# Design review: an antibody Fv against a Halomonadaceae RNA-binding protein

The target is an RNA-binding protein from Halomonadaceae: MIAEAFGDTPELIDECARLVNAGIKRASCGLKVSYLAANERLPTVGQLTVVLDSLEAPVCIVALTSVTTCRFDEVTPAFAALEGEGDGTYAWWHREHVRFFQHEAAGLGVEFTDASELVLERFEKVFP

The starting Fv, with heavy and light chains each numbered sequentially: VH: QITLKESGPTLVKPTQTLTLTCTFSGFWLIRNHTEYSWIRQPPGKALEWLASIDKYGGKYYNPSLKSRLTVTKDTSKNQVVLTMTNMDPVDTATYYCARLGLSRAFYWGQGTLVTVSS VL: DIQMTQSPSSLSTSVGDRVTITCRASQDIDTYVAWYQQKPGKAPKLLIYDTSRLASGVASRFSGSGSGTDFTFTISSLQPEDVATYFCQQVEYYPYTFGQGTKLEIK

The two are predicted to dock like this:
């Protein structure tokens, strides 16, 4: 069984874990190049994932219901709302994810642009 | 829940190459935040970071020791290996394997004392 | 490279006293400071991460504060089991660097 955290700082990791556990955050996205760089396979529908907080304690278990790819500029307001972060608006989502992905891309030595490919995941909490 | 255990020789002669292995194990595979480091501490002295290997296989070395250090990771064996060439008595220290957690802090192995003497 | 200047280098005080240890970074490191306790012959133990967050199982008498370059570690009421050496560490930039430590004793 895979364990995962959402976010790049302890504060964001804890907030995202809380949102997933509350059923508010039901989606996530990541850079496709990050999977390639880590030599990781894309996740599959039905995969169970333990969501961790910043202390690596299990918070809940989710099951993937959808895995798709698209360009950053193709993410819809509906998907952004499913991520449930901030005020739930596309504008908030866009601003935060530009920050997040620019930081991640810099660590990889690549450029983040509107054309960058994302892996979009949707999931549901299955435990508790 | 990931545990780290250092292994390798406890006594090394001057000029020899030290090879240390860190074996990691745990109940979960944490997908996105796995970086391993080697850190040493001479008796009674401060901690000194030596090298790290990140989740993408990127390798980072202490600039003052870079020419003597190599870090590698073998994911099939759950191991991270440090090689340090041309050992000298001043390199006598406890060598730690450490993992950078989601907390952005280190979680440490028990350490192994390496004594360098003739 | 970022120097972590820790003070004092040693401290002797009484059970129940408030203990304060400081760490100054030579550059802005945001909040990416950790504090560790180390007893003789043992590996460092994480107490505080991200400047002020308490690690799992760590007593509430331990706390941390600061930002940027100036960071403080506090024990609100010293207990006998707190005799140890304490280290700060920055985890923002390679090479990762540590304070040289504060040896805490009970007089």

All structures and binding outcomes here are computed predictions, not measurements.

## The light chain and heavy CDR3

The first step pairs light Y32L with light A55V, where the original residues graze target T9 and L55, respectively. Set against its parent, the starting design, the variant is predicted to be an equivalent binder and is not kept. Light V55 rests against target L55 while light L32 has no steady contact, apparently a minor exchange.

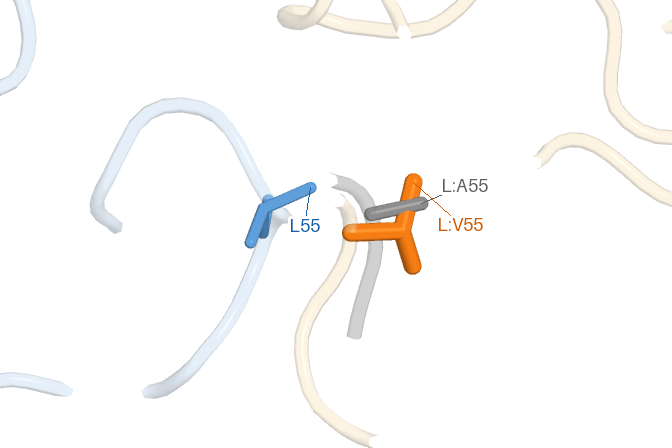
Light A55V beside target L55, with the old side chain gray, the new one orange and the target blue. These views use one predicted model apiece and draw its polar contacts as dashes; the text counts only contacts that most of the models share.

Next come heavy R104Y and light R53M. Both arginines lie against target P10, and light R53 also forms a salt bridge with target D14. In simulations, the variant is predicted to bind far less favorably than the parent. Heavy Y104 hydrogen-bonds to the backbone of target D8, but light M53 has no stable partner and light Y49 loses target P10. Removing two positive charges near an acidic helix may be the cost.

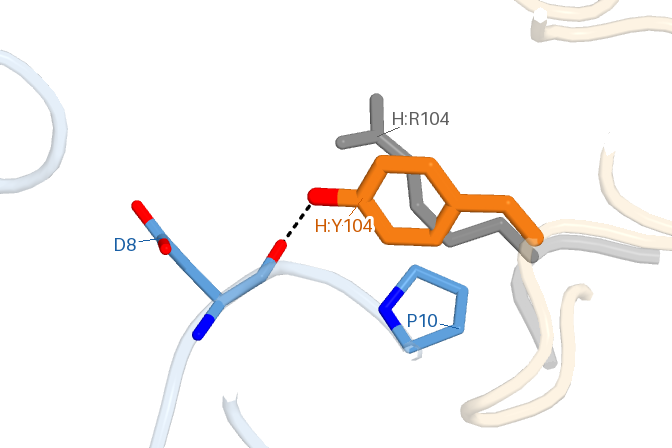
Heavy R104Y with target D8 and P10.

Light Y49W, R53E and S56W follow. In the parent, light Y49 touches target P10 and L55 and hydrogen-bonds to target S54, light R53 pairs with target D14, and light S56 brushes target L55. The changes leave a predicted weaker binder. It docks differently, with light W49 on target N39 to R41, light E53 bridging to target R41, and light W56 on target V33, L36 and A37. The original site may not accommodate this bulk and reversed charge.

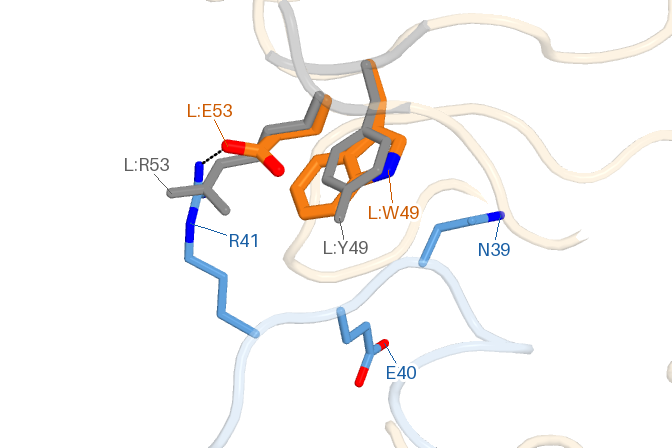
Light Y49W and R53E with target N39, E40 and R41, the parent overlaid on the new pose.

## Heavy CDR1 and the target's N-terminal strand

This step combines heavy I30Q, heavy K55M and light S56Y. Heavy I30 sits against target L52, while the other two only skim target A38 and L55, respectively. The computed affinity falls far below the parent's. No reliable pose emerges, so contacts cannot explain the drop.

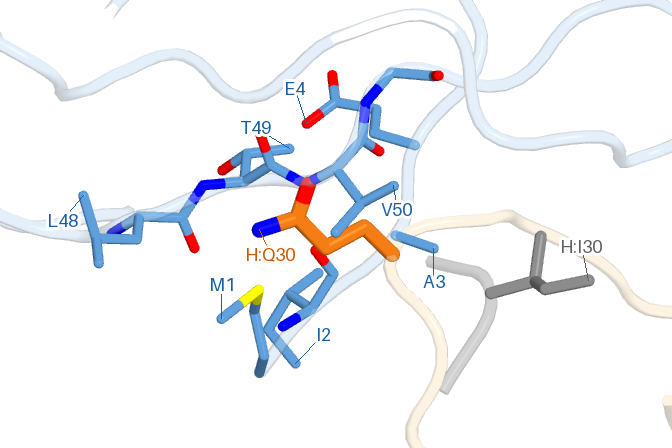
Heavy I30Q overlaid on the parent's pose, near target M1 to E4 and L48 to V51.

Heavy I30W, H33S and R99H alter the contact with target L52, a residue without a steady partner, and a salt bridge to target E56, respectively. Relative to the parent, the set is predicted to be highly detrimental to binding. Heavy W30 reaches target L52 and E56, but heavy H99 hardly meets that glutamate, and light R53 slips off target P10. Histidine, being mostly uncharged, is probably a poor substitute in the salt bridge, though tryptophan's bulk may also matter.

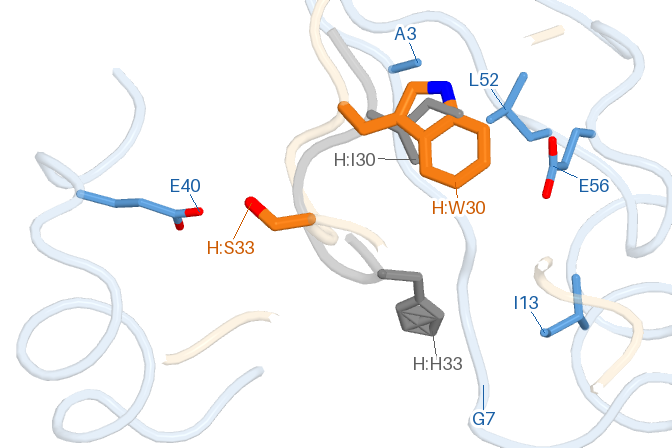
Heavy I30W and H33S amid target residues including A3, L52 and E56.

Heavy L29E comes with light Y32V. Heavy L29 leans on target I2 and shares a backbone hydrogen bond with target A3; light Y32 grazes target T9. The pair is predicted to improve binding, and the variant becomes the parent. Heavy E29 bonds backbone to backbone with both target M1 and A3, heavy N32 engages target A5, and heavy K55 gains a salt bridge to target E40. The loop seems to seat better along the strand, although neither change is tested alone.

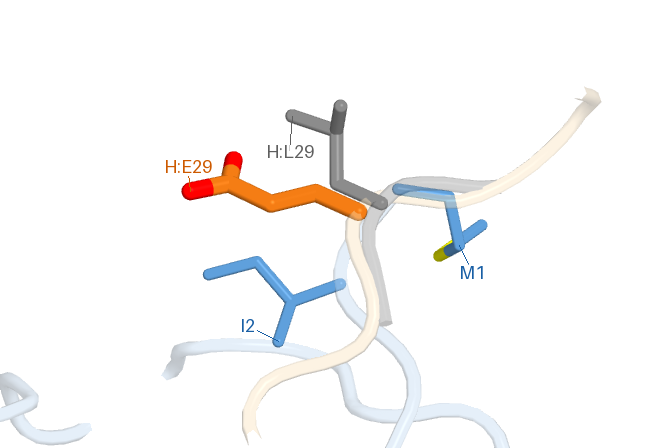
Heavy L29E with target M1 and I2.

Heavy W28F and Y107L replace a tryptophan covering target M1, A3, V50 and P58 and a tyrosine just reaching target L55. Set against the parent, the variant is modelled as an equivalent binder and is not kept. Heavy F28 covers target A3, L52 and P58, while heavy L107 makes no lasting contact. A smaller ring appears sufficient for this nonpolar patch.

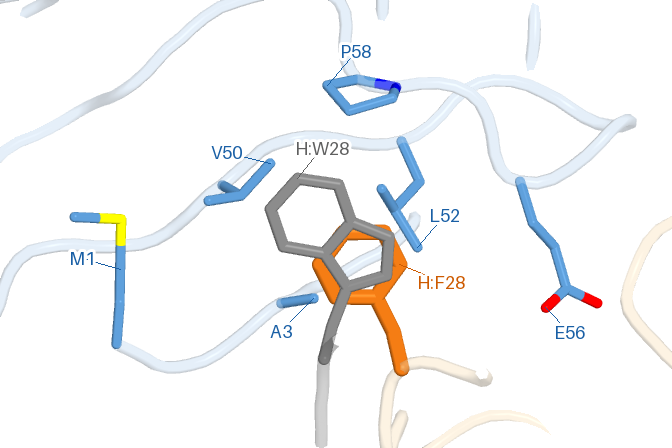
Heavy W28F among target residues including A3, V50, L52 and P58.

## Heavy CDR2 and its neighbors

The next step makes heavy E29D, heavy Y56F and light R53S. Heavy E29 pairs with the target strand, heavy Y56 touches target A37, A38 and L108, and light R53 holds target P10 and D14. In simulations, the variant is predicted to bind less favorably than the parent. Heavy D29 keeps the backbone bonds and heavy F56 adds target S34 and E104. However, light S53 disengages, heavy N32 loses target A5, and heavy K55 loses its bridge to target E40. These losses plausibly outweigh the added packing.

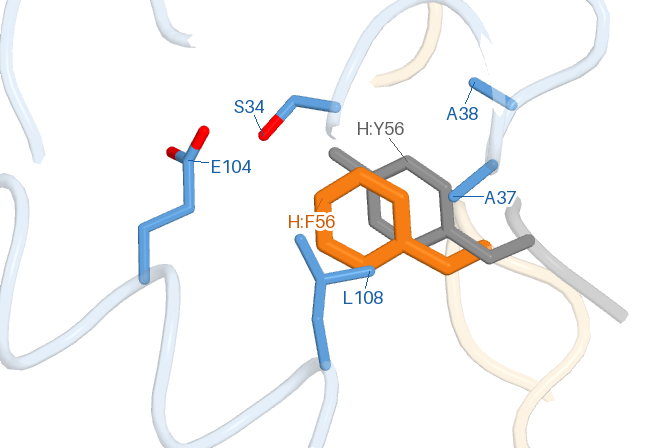
Heavy Y56F with target S34, A37, A38, E104 and L108.

Heavy D54N, heavy G58Q and light A55G alter residues with little contact: only the alanine brushes the target, at L55. The changes leave a predicted stronger binder, which becomes the parent. Heavy Q58 hydrogen-bonds to the backbone of target G107, while heavy N54 and light G55 gain no contacts. The new bond may help, as may removing a negative charge against an acidic target.

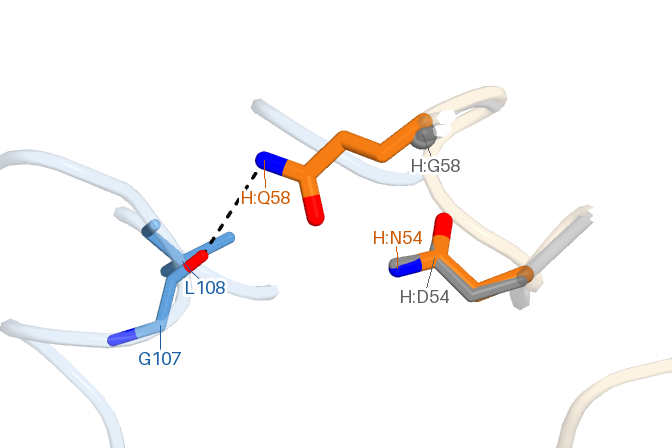
Heavy G58Q and D54N with target G107 and L108.

Heavy R31Y, Y56F and S103T follow. Heavy R31 bridges to target E4 and E40 and hydrogen-bonds to target A3 and Y35. Heavy Y56 rests on target A37, A38 and L108, and heavy S103 shares a backbone bond with target S54. The computed affinity is about on par with that of the parent, which stays. Heavy Y31 loses the arginine's contacts, and neighboring residues lose some too. Possibly in compensation, heavy F56 spreads to target S34, E104 and G107, heavy T103 adds target L55, and heavy Q58 bonds to the backbone of target L108.

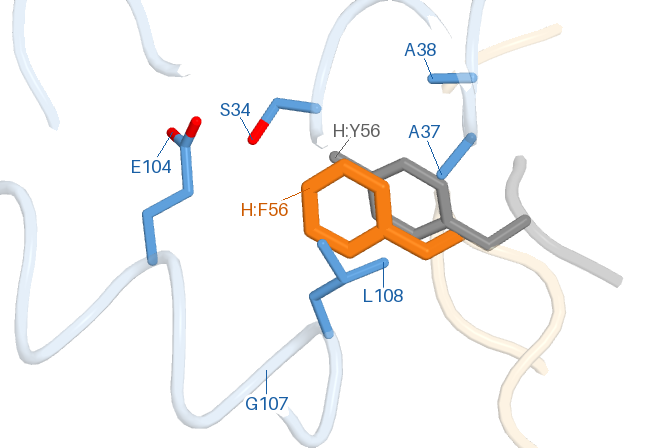
Heavy Y56F among target residues including S34, E104, G107 and L108.

## Nonpolar patches and their acidic borders

Heavy W28F is now paired with heavy E35P. The tryptophan covers target M1, A3, V50 and P58, and the glutamate has no steady target contact. The pair is predicted to be beneficial for binding and is carried forward. Heavy F28 covers the same residues and heavy P35 stays off the target, so contacts do not explain the gain. Since W28F appeared earlier in a neutral pair, proline may be shaping the loop or removing an unhelpful charge, but the parents differ.

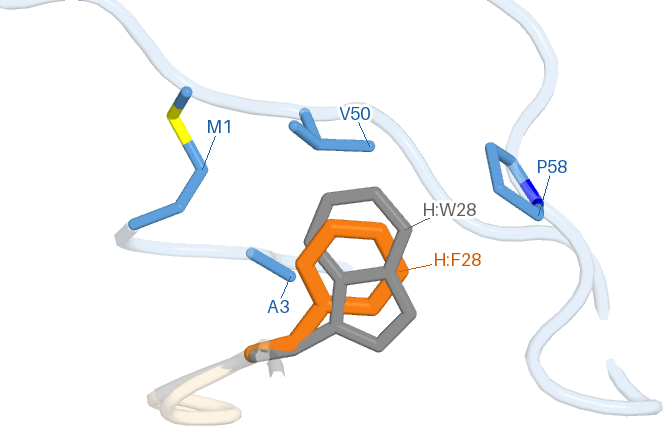
Heavy W28F with target M1, A3, V50 and P58.

Heavy K55Y and light Y49I replace a lysine that touches target A38 and bridges to E40, and a tyrosine contacting target P10, S54 and L55. The pair is expected to impair binding severely. Heavy Y55 retains both partners, with a hydrogen bond replacing the salt bridge, but light I49 only grazes target L55. Light D50 comes close to the like-charged target E11, and heavy F28 and E29 lose target M1. Disturbing both sides of the interface may shift the whole Fv.

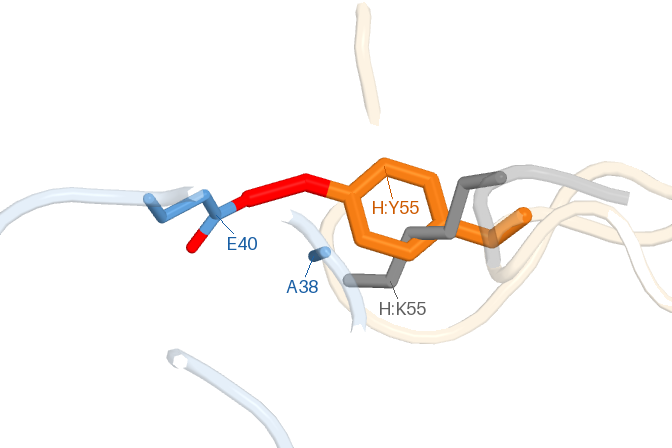
Heavy K55Y with target A38 and E40.

Heavy R31E, heavy Y107L and light D50G come next. The arginine pairs with target E4 and E40, the tyrosine skims target S54 to E56, and the aspartate lies on target P10. Set against the parent, the variant is modelled as a weaker binder. Heavy E31 has no stable contact, and heavy L107 and light G50 scarcely reach the target. Repulsion from the target glutamates is a plausible cause, consistent with the variant carrying uncharged heavy Y31 holding level.

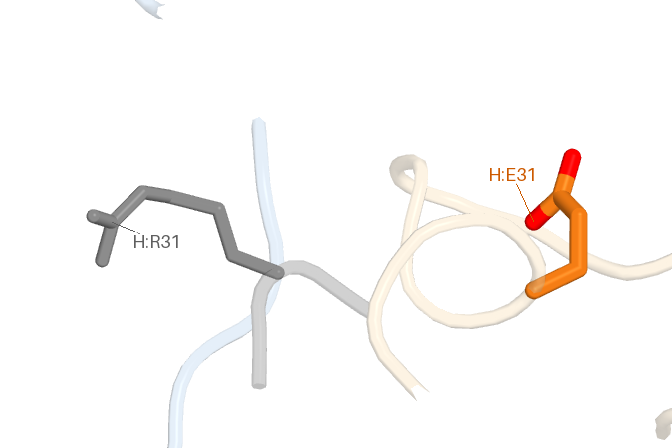
Heavy R31E with the parent overlaid on the new pose and no target residue near enough to draw.

Heavy I30K and Q58T alter the isoleucine against target L52 and E56 and the glutamine bonded to target G107. From simulations of the complex, the variant is expected to bind less favorably than the parent. Both new residues make only glancing contact, and heavy F28 loses target M1, V50 and P58. Lysine probably suits the nonpolar surface poorly, and threonine may be too short for the hydrogen bond.

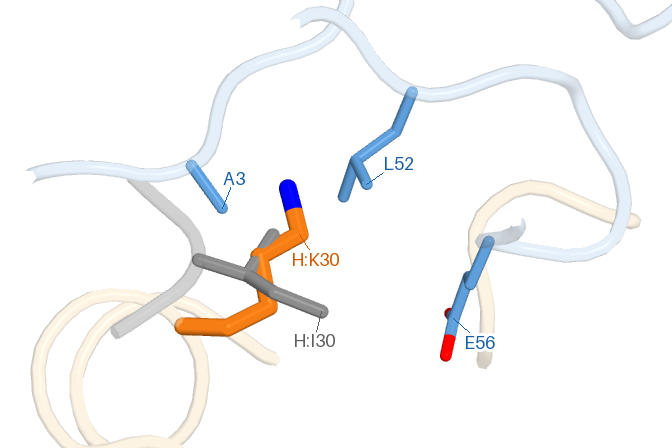
Heavy I30K with target A3, L52 and E56.

Heavy F28R and G101N replace the ring on target M1, A3, V50 and P58 and a glycine brushing target E56. The predicted affinity declines sharply relative to the parent. The pose changes: heavy R28 bridges to target E4, E40 and E121, and heavy N101 bonds to the backbone of target S54. The new salt bridges apparently do not repay leaving the nonpolar patch.

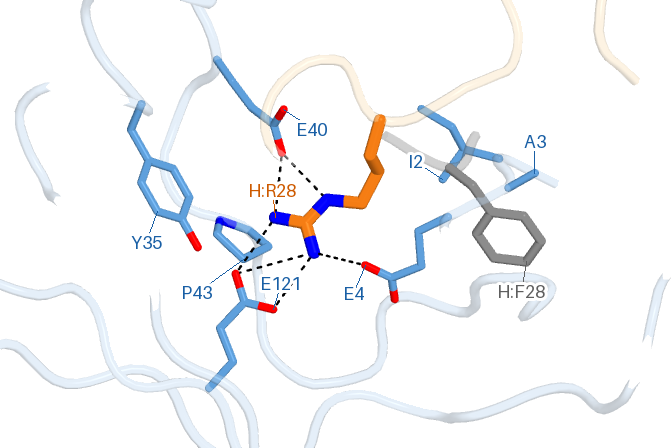
Heavy F28R near target residues including E4, E40 and E121, the parent overlaid on the new pose.

## The whole interface

The best design carries heavy W28F, L29E, E35P, D54N and G58Q with light Y32V and A55G. It is predicted to bind far better than the start, and its interface is modelled with confidence.

Its sequence: VH: QITLKESGPTLVKPTQTLTLTCTFSGFFEIRNHTPYSWIRQPPGKALEWLASINKYGQKYYNPSLKSRLTVTKDTSKNQVVLTMTNMDPVDTATYYCARLGLSRAFYWGQGTLVTVSS VL: DIQMTQSPSSLSTSVGDRVTITCRASQDIDTVVAWYQQKPGKAPKLLIYDTSRLGSGVASRFSGSGSGTDFTFTISSLQPEDVATYFCQQVEYYPYTFGQGTKLEIK

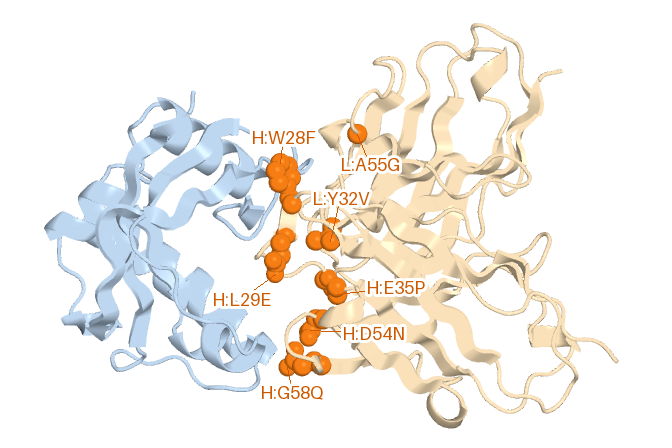
The final complex, with the target pale blue, the binder pale orange and side chains that differ from the start as orange spheres.

The predictions favor a heavy CDR1 whose backbone pairs with target M1 and A3, with an aromatic ring at heavy 28 and isoleucine at heavy 30 covering the nonpolar surface around target V50 and L52. Heavy CDR2 suits an aromatic at 56 near target L108 and a glutamine at 58 reaching target G107. Heavy L102, never varied, sits among target A5, I13 and L52, and light Y49 supplies both packing and a hydrogen bond.

Around these contacts, the models favor positive side chains facing target acids: light R53 at D14, heavy R99 at E56, heavy K55 at E40, and heavy R31 at E4 and E40, although one variant loses heavy R31 without net cost.

Because every step combines changes, advice on single positions remains an inference. The predictions argue against charge at heavy 28 or 30, an acid at heavy 31, and replacing light Y49, light R53, heavy K55 or heavy R99.